Reading a nanobody interface on an HPr family phosphocarrier protein

The target is an HPr family phosphocarrier protein from Alphaproteobacteria: MSRTTGTINGDIQGENIDDIRSPDSGLDCANSRHALVQQMRICNQKGLHARASARFVRTVELFDAQVNVSREGTSVGGTSIMGLMMLAAGPGSSILVRASGPQAREVLDALSQLIDNGFDEDTKGQEPEL

The starting binder is a nanobody: QVQLVESGGGVVQTGDSLMLSCTVSGHTSSIQALGWFRQTPRKQREFVAAILTLDDETIYGNSVKGRFTVSRDNAKNMVYLRMNSLKPEDTAVYFCAVITTIIYDPEDPSYYDYWGQGTQVTVSS

The predicted pose of the binder on its target:
């Protein structure tokens, strides 16, 4: 404790010395990549309704990745159930799914599989269109 | 196997507009994205713009956003790059390219499977 307290609030920027900590090396900002993209076709009869959107979000949350979904010029976050529903993606429509982060490929594979399986809703396994 | 041929390059002055065209032929049915890149000597290719074949969504590099517009005519298998408000730093060889894979990064040249030979654009003051 080598300083006089209070009297020199002109520790000035010095008061910020303790607040300005050098981050440890190992931040992954040098490895940031643009998003990977995949087109996915909706095949379940109800499309991206509330339950399907919730399963989409749960799937995204399993991965260290950021996901965005777009349709017809509208883009929403992949963890927003209300956003996903507002895309109004019904059977036969397609969405673009963008993923970034360490597990971007893995989340795209998982979402593609979930969507191709019709969100496990149409248990008869028949697709509306082929 | 897809073939790409760029055209429309040339010498223009600062502030001018120019439109590049790219003719796409061959096996076009699997194309997921069509992009424009540019390269100057001693630098890696820079992403300029892309158009994704679903709903013609477009993506632009930061240095050209608001000045350049990518579009396509699917019936003619053509991709266009309209370049407005050109600057000397836009001087480069411009390449048309396409992606045929189902998972891709449209801004990363390593995902583009087929490339044109390029067309020179030179912007003088």
């Amino acid at each position: 404790m080598s300083r006089t307290t209070g009297t020199i609030n002109g520790d000035i920027q010095g008061e910020n010395i303790d607040d300005i900590r050098s981050p440890d090396s190992g931040l992954d900002c040098a490895n940031s990549r643009h998003a990977l993209v995949q087109q996915m076709r909706i095949c379940n009869q109800k499309g991206l309704h509330a339950r399907a959107s919730a399963r989409f979000v749960r799937t995204v949350e399993l991965f260290d990745a950021q996901v965005n979904v777009s349709r017809e010029g509208t883009s929403v976050g992949g963890t927003s159930i209300m956003g996903l529903m507002m895309l109004a993606a019904g059977p036969g429509s397609s969405i673009l799914v963008r993923a970034s982060g360490p597990q971007a490929r893995e989340v795209l594979d998982a979402l593609s599989q979930l969507i191709d399986n019709g969100f496990d809703e149409d248990t008869k396994g028949q697709e509306p269109e082929l | 196997q897809v073939q790409l041929v760029e055209s429309g390059g040339g010498v223009v002055q600062t502030g001018d507009s120019l439109m590049l065209s790219c003719t796409v032929s061959g096996h076009t049915s699997s194309i997921q994205a069509l992009g424009w890149f540019r390269q100057t000597p001693r630098k890696q290719r820079e992403f300029v713009a892309a158009i994704l074949t679903l709903d013609d969504e477009t993506i632009y590099g930061n240095s050209v956003k608001g000045r350049f517009t990518v579009s396509r005519d699917n019936a003619k298998n053509m991709v266009y790059l309209r370049m407005n408000s050109l600057k000397p730093e836009d001087t480069a060889v411009y390449f048309c390219a396409v992606i045929t894979t189902i998972i891709y990064d449209p801004e990363d040249p390593s995902y583009y499977d087929y490339w044109g030979q390029g067309t020179q654009v030179t912007v003088s003051s």

The site lies mainly on the target's strands and neighbouring loops. From the binder's CDR2 loop, Leu52 and Leu54 lie against target Leu96, while Glu57 forms a salt bridge with target Arg98. The CDR3 loop meets target His34, Leu36, Val37 and Gln38. Numbering is sequential along each chain and follows no antibody scheme.

All structures here are predictions, and every effect on binding is computed from them, not measured. Each mutant is made from, and compared with, the best design so far, called the template.

Binder Ile103, in CDR3, rests against target Leu36 and Gln38. What happens when I103F puts an aromatic ring there?

Result: Predicted binding is greatly reduced. Phe103 touches the same residues, but the binder shifts: its Leu54 loses target Gln39, although its Asp55 gains a hydrogen bond to target Ser70. The ring may be too bulky to fit without moving CDR2 as well.

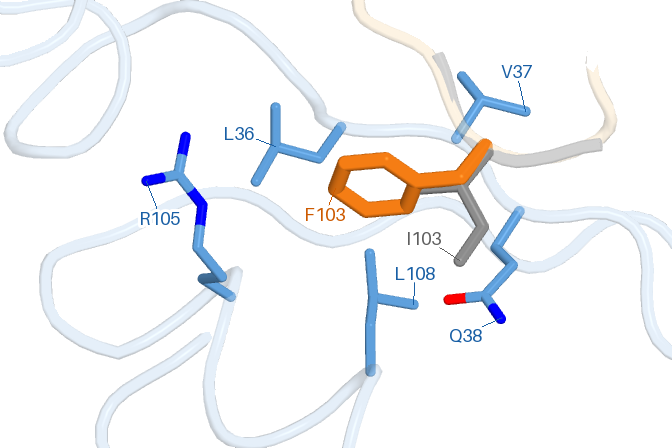
I103F, with the old side chain gray, the new one orange, and target residues including Leu36 and Gln38 blue. Each close-up shows one of several predicted models, with close polar atoms joined by dashes; the text follows the consensus of the predictions, so the two can differ.

Next door, binder Ile102 only grazes target Val37, Gln38 and Gln39. How does the larger side chain of I102F fare?

Result: The mutant ranks worse. Phe102 skims the same residues just as lightly, so the contacts do not explain the loss.

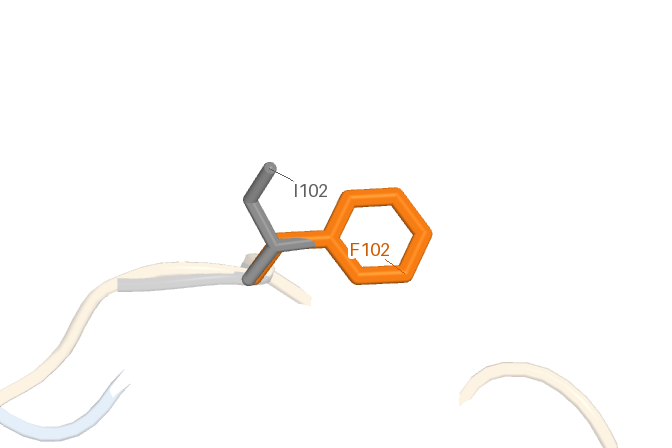
I102F, with no target residue near enough to draw.

Beside Ile103 and its contacts with target Leu36 and Gln38, binder Tyr104 lies on target Val37, and their backbones share a hydrogen bond. What if I103W and Y104V enlarge the first side chain and shrink the second?

Result: By the model, this mutant is far less likely to bind, and it cannot be placed reliably on the target. Either mutation could spoil the fit against the strand.

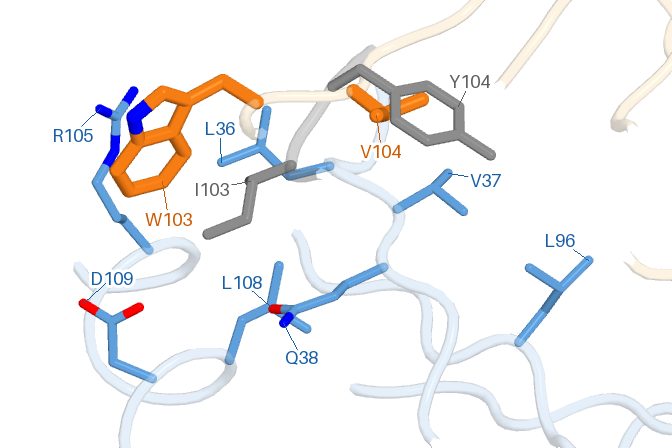
I103W and Y104V near target Leu36, Val37 and Gln38.

Binder Glu107 touches target His34 and hydrogen bonds to it. What comes of E107Y, which trades the acid for a neutral aromatic ring?

Result: Predicted binding is improved, and E107Y enters the template. Tyr107 has no consistent target contact in this structure, so the contacts leave the gain unexplained.

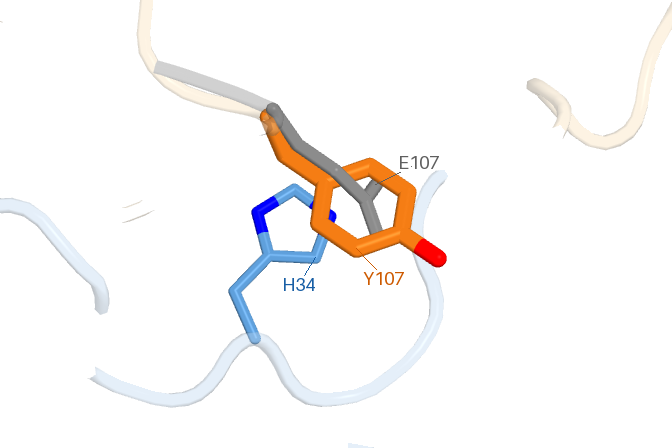
E107Y beside target His34.

Binder Ile102 still brushes target Val37 through Gln39, and binder Ser110 has no regular partner. How do I102S and S110R, a small polar residue and a long positive one, fare together?

Result: The pair ranks better, and both are carried forward. The binder shifts, Ser102 stays at the margin, and Arg110 reaches target Gln13. That contact may help, as may removing a little-used hydrophobic side chain, but neither mutation is tested alone.

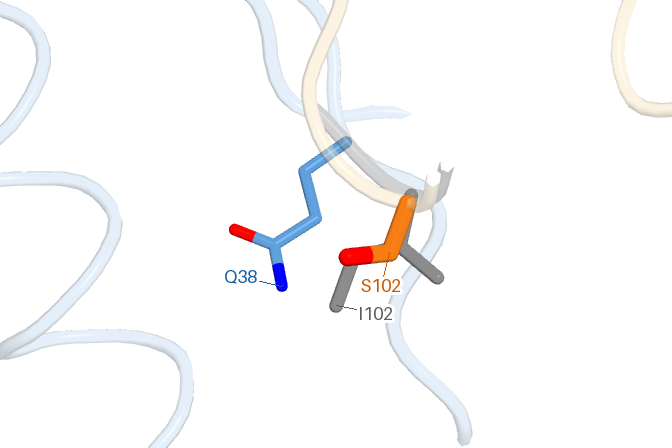
I102S beside target Gln38.

In this template, binder Asp105 touches and hydrogen bonds to target His34, while binder Tyr111 leans on target Leu36. What follows from D105G with Y111I?

Result: Predicted binding falls sharply, with no dependable arrangement of the complex. Glycine removes a polar side chain and may loosen the loop, while isoleucine may cover Leu36 less well. Their effects cannot be separated.

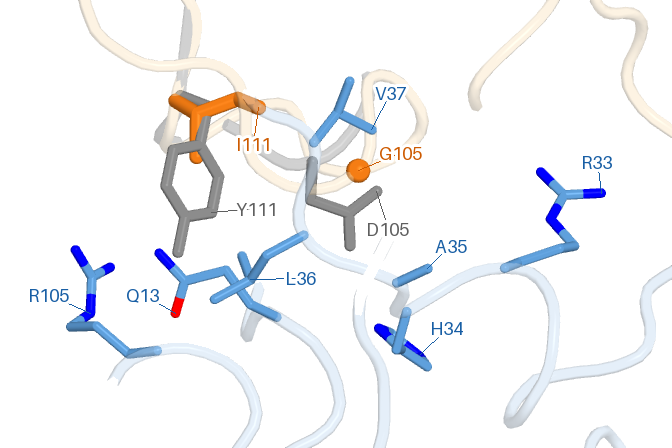
D105G and Y111I near target His34 and Leu36.

Take binder Asp105 alone, with the same bond to target His34. What does D105N do by keeping the shape and removing the charge?

Result: It is predicted to boost binding and joins the template. The pose adjusts, and Asn105 hydrogen bonds to the backbone of target Arg33. Unlike a charged aspartate, an amide can donate a hydrogen bond, which may suit this target loop.

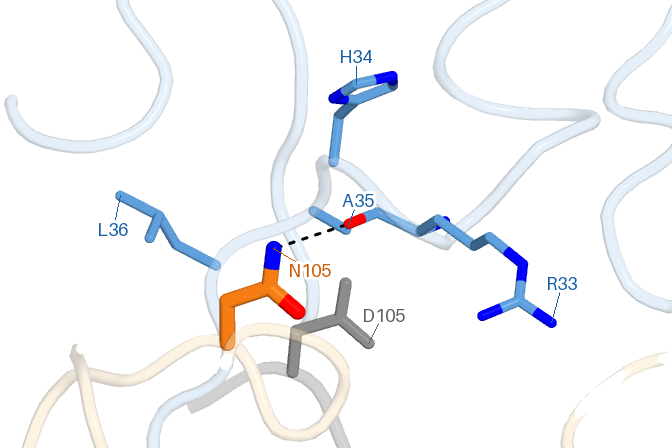
D105N with target Arg33, His34, Ala35 and Leu36.

In CDR2, binder Leu54 sits on target Gln39, Ser94, Ile95 and Leu96. How does this patch respond to L54F?

Result: Predicted binding is essentially unchanged, and the template keeps leucine. Phe54 covers the same patch, but the binder moves, losing the hydrogen bond from its Asp55 to the backbone of target Glu72 and the contact of its Pro106 with target Val37. Those losses may offset any benefit of the ring.

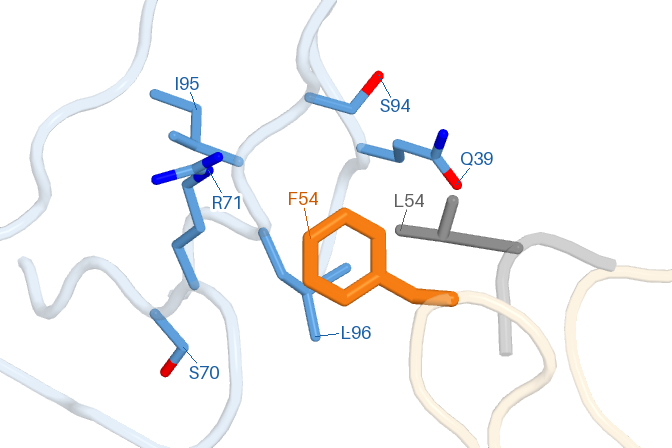
L54F among target Gln39, Ser94, Ile95 and Leu96.

Binder Tyr104 meets target Val37 through both packing and a bond between backbones. What happens when Y104E makes it acidic?

Result: The mutant ranks far worse, and the model finds no convincing placement. A charged side chain probably makes a poor neighbour for the nonpolar valine, even though glutamate has the same backbone groups to offer.

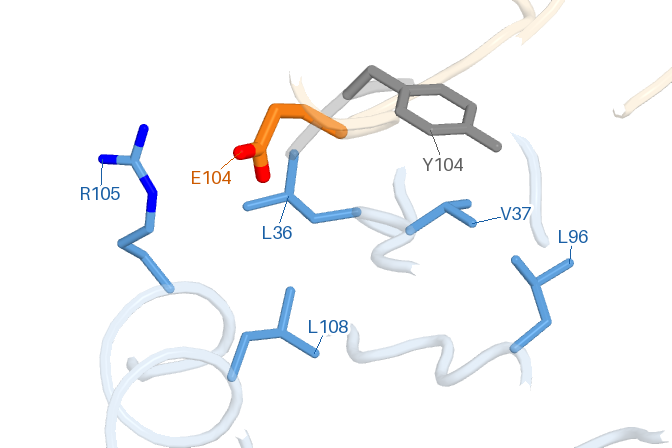
Y104E near target Leu36, Val37 and Leu96.

In the current template, binder Tyr107 lies against target Arg33. What is the effect of removing its side chain with Y107G?

Result: Predicted binding is strongly diminished. Gly107 holds no lasting contact, the binder shifts, and its Leu54 loses target Ile95. Lost packing and a more flexible loop may both contribute.

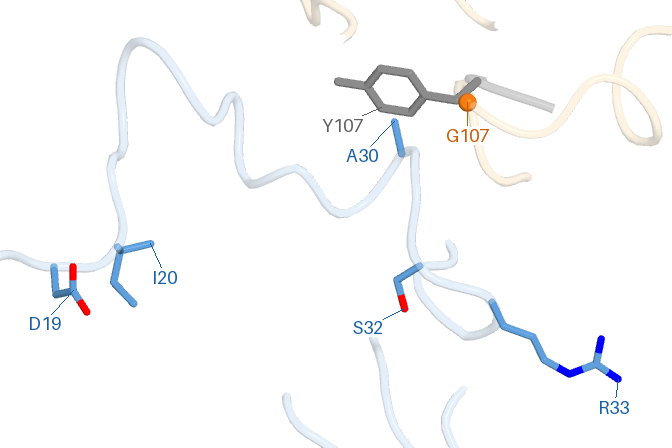
Y107G near target Ser32 and Arg33.

Now that other CDR3 residues have changed, how does Y107E fare, restoring the original glutamate in place of the ring on target Arg33?

Result: It ranks worse. Glu107 touches Arg33 in a shifted pose, but no salt bridge appears. A broad ring seems to suit this spot more than an opposite charge does.

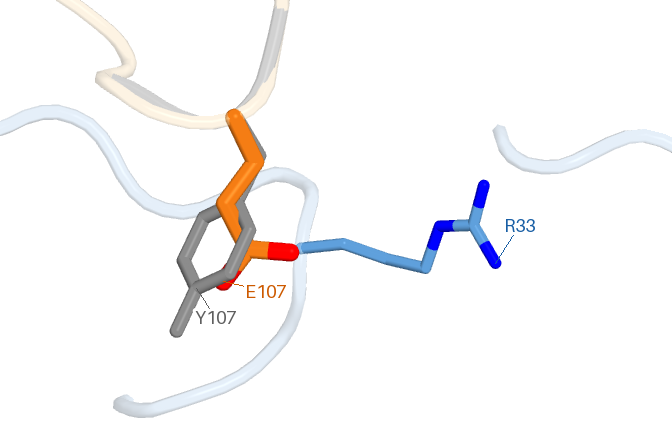
Y107E beside target Arg33.

Binder Tyr104 and Tyr107 rest on target Val37 and Arg33, respectively. What if Y104R and Y107K make both positive?

Result: Binding becomes much less likely by the model, which settles on no trustworthy pose. Charge beside the valine and repulsion from the arginine are both plausible causes.

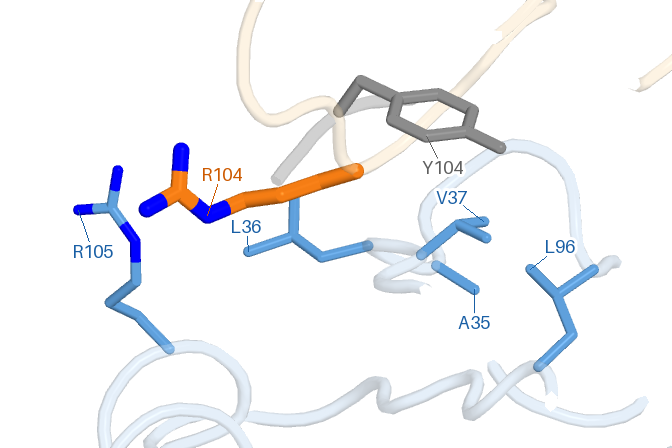
Y104R near target Leu36, Val37 and Arg105.

Suppose the ring of binder Tyr107, lying on target Arg33, grows larger. What does Y107W do?

Result: The mutant ranks about the same, so tyrosine stays. Trp107 keeps the Arg33 contact as the pose moves. This suggests that an aromatic face, a common partner for arginine, matters more than the tyrosine hydroxyl.

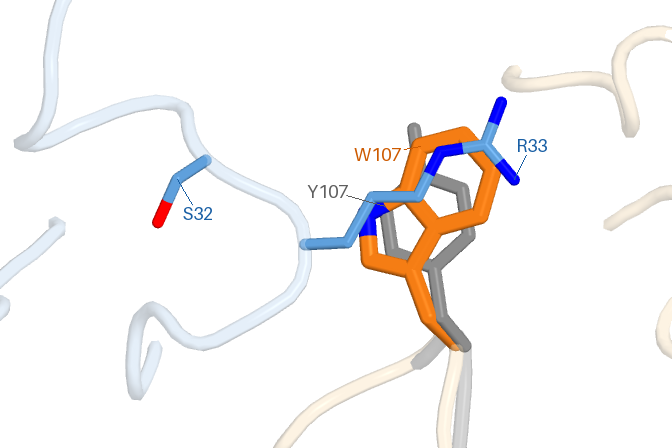
Y107W with target Ser32 and Arg33.

Binder Asp55 touches target Glu72 and hydrogen bonds to its backbone. What happens when D55E lengthens this acid while Y107G removes the ring from target Arg33?

Result: Predicted binding is reduced. Glu55 keeps the bond but brings its charge close to that of Glu72, Gly107 has no stable partner, and in the shifted pose binder Ile103 gains target Leu108. The loss is milder than with Y107G alone, so it cannot simply be blamed on the neighbouring negative charges.

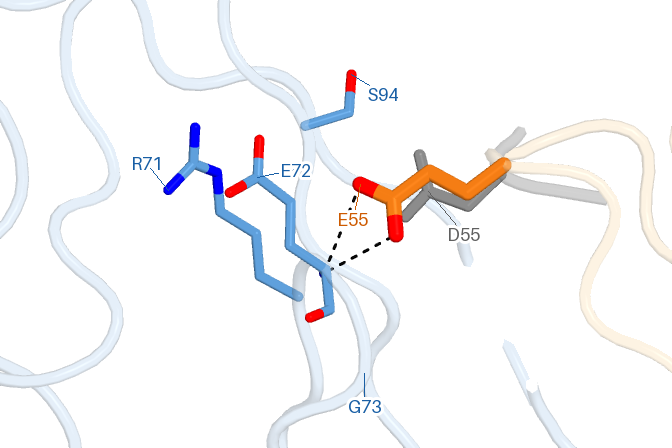
D55E near target Arg71, Glu72 and Gly73.

Consider again the binder's tyrosines on target Val37 and Arg33. How does Y104L, which stays hydrophobic, fare alongside Y107E?

Result: The pair ranks far worse and has no reliable pose. Y107E alone costs less, which suggests that leucine is an inadequate substitute for Tyr104.

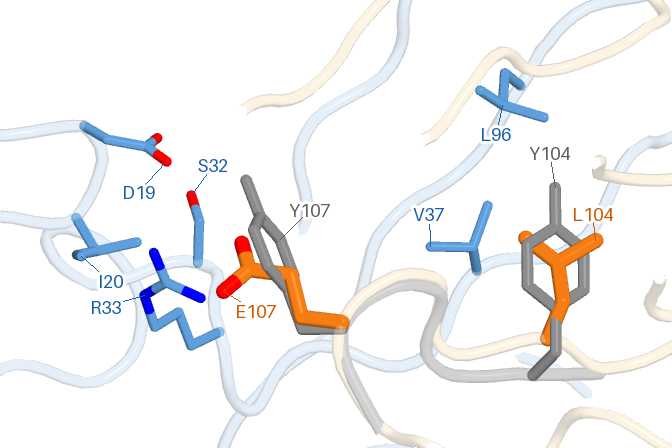
Y104L and Y107E near target Val37 and Arg33.

What if Y107S replaces the binder's ring on target Arg33 with a short side chain that still carries a hydroxyl?

Result: The mutation is predicted to diminish binding. With the binder repositioned, Ser107 touches Arg33 and hydrogen bonds to its backbone. That bond apparently does not make up for the ring.

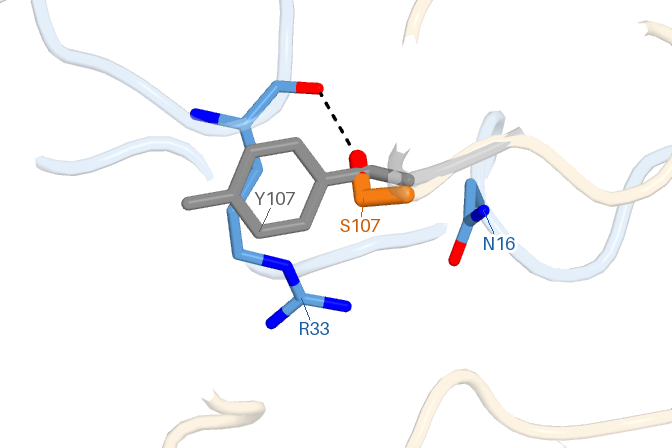
Y107S with target Asn16 and Arg33.

Binder Tyr104 still packs against target Val37 and pairs with its backbone. What does Y104Q, polar but uncharged, do there?

Result: Predicted binding drops steeply, and the binder's position becomes uncertain. Since glutamine fares like glutamate, charge alone is unlikely to be the problem. Losing the ring is the more probable cause.

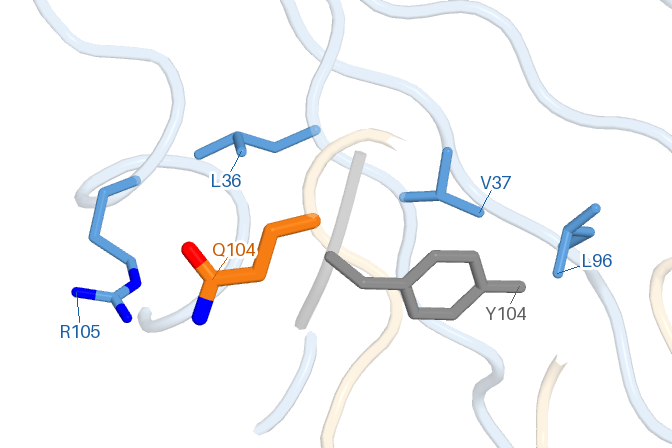
Y104Q near target Leu36, Val37 and Leu96.

Binder Ile103 now nestles against target Leu36, Gln38 and Arg105, next to the contact between binder Tyr104 and target Val37. What comes of I103V with Y104L, both smaller and hydrophobic?

Result: This mutant ranks far worse, with no well-defined complex. That fits the other replacements of Tyr104, though the shorter Val103 may also contribute.

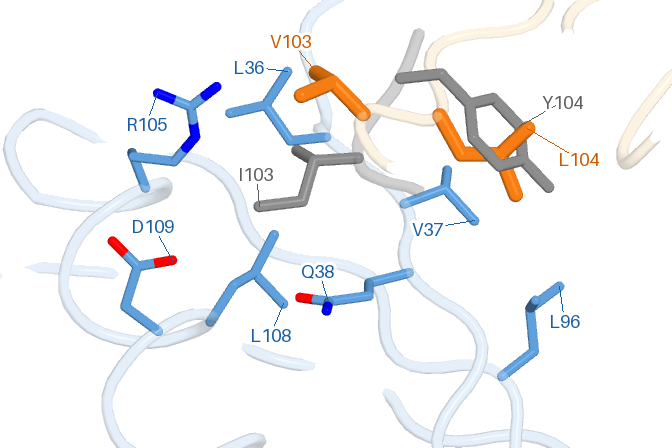
I103V and Y104L near target Leu36, Val37, Gln38 and Arg105.

The best design carries I102S, D105N, E107Y and S110R, ranks far better than the start, and has a confidently predicted interface: QVQLVESGGGVVQTGDSLMLSCTVSGHTSSIQALGWFRQTPRKQREFVAAILTLDDETIYGNSVKGRFTVSRDNAKNMVYLRMNSLKPEDTAVYFCAVITTSIYNPYDPRYYDYWGQGTQVTVSS

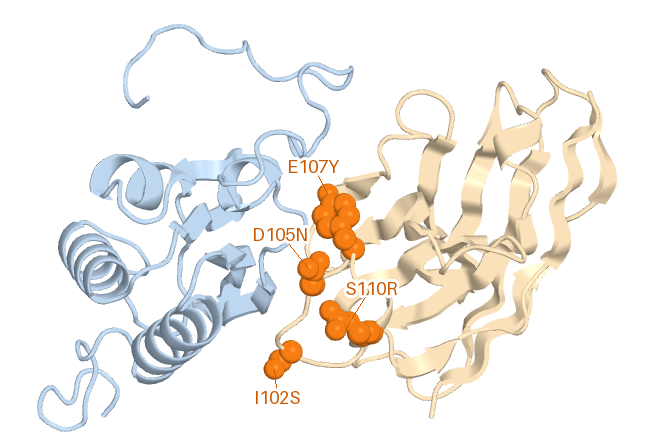
The final complex, with the target pale blue, the binder pale orange, and side chains that differ from the start as orange spheres.

What, then, does this target want from a binder? The predictions favor a CDR3 fitted closely to the target strand from Leu36 to Gln38. Binder Ile103 and Tyr104 form its centre, with Pro106 on target Val37 and Tyr111 on target Leu36. Isoleucine is much preferred to phenylalanine at 103. Every mutant lacking Tyr104 ranks far worse, although no other aromatic residue is tried there.

Beside target Arg33, the predictions favor asparagine over aspartate at binder position 105, and tyrosine or tryptophan at 107. Binder Ser102 and Arg110 are supported only as a pair. In CDR2, position 54 accepts leucine or phenylalanine on the patch around target Leu96, while Asp55 bonds to the backbone of target Glu72 and Glu57, never varied, pairs with target Arg98.

The changes to avoid in the binder, by these predictions, are phenylalanine at 102 or 103, loss of the ring at 104 or 107, and the combination of D105G with Y111I.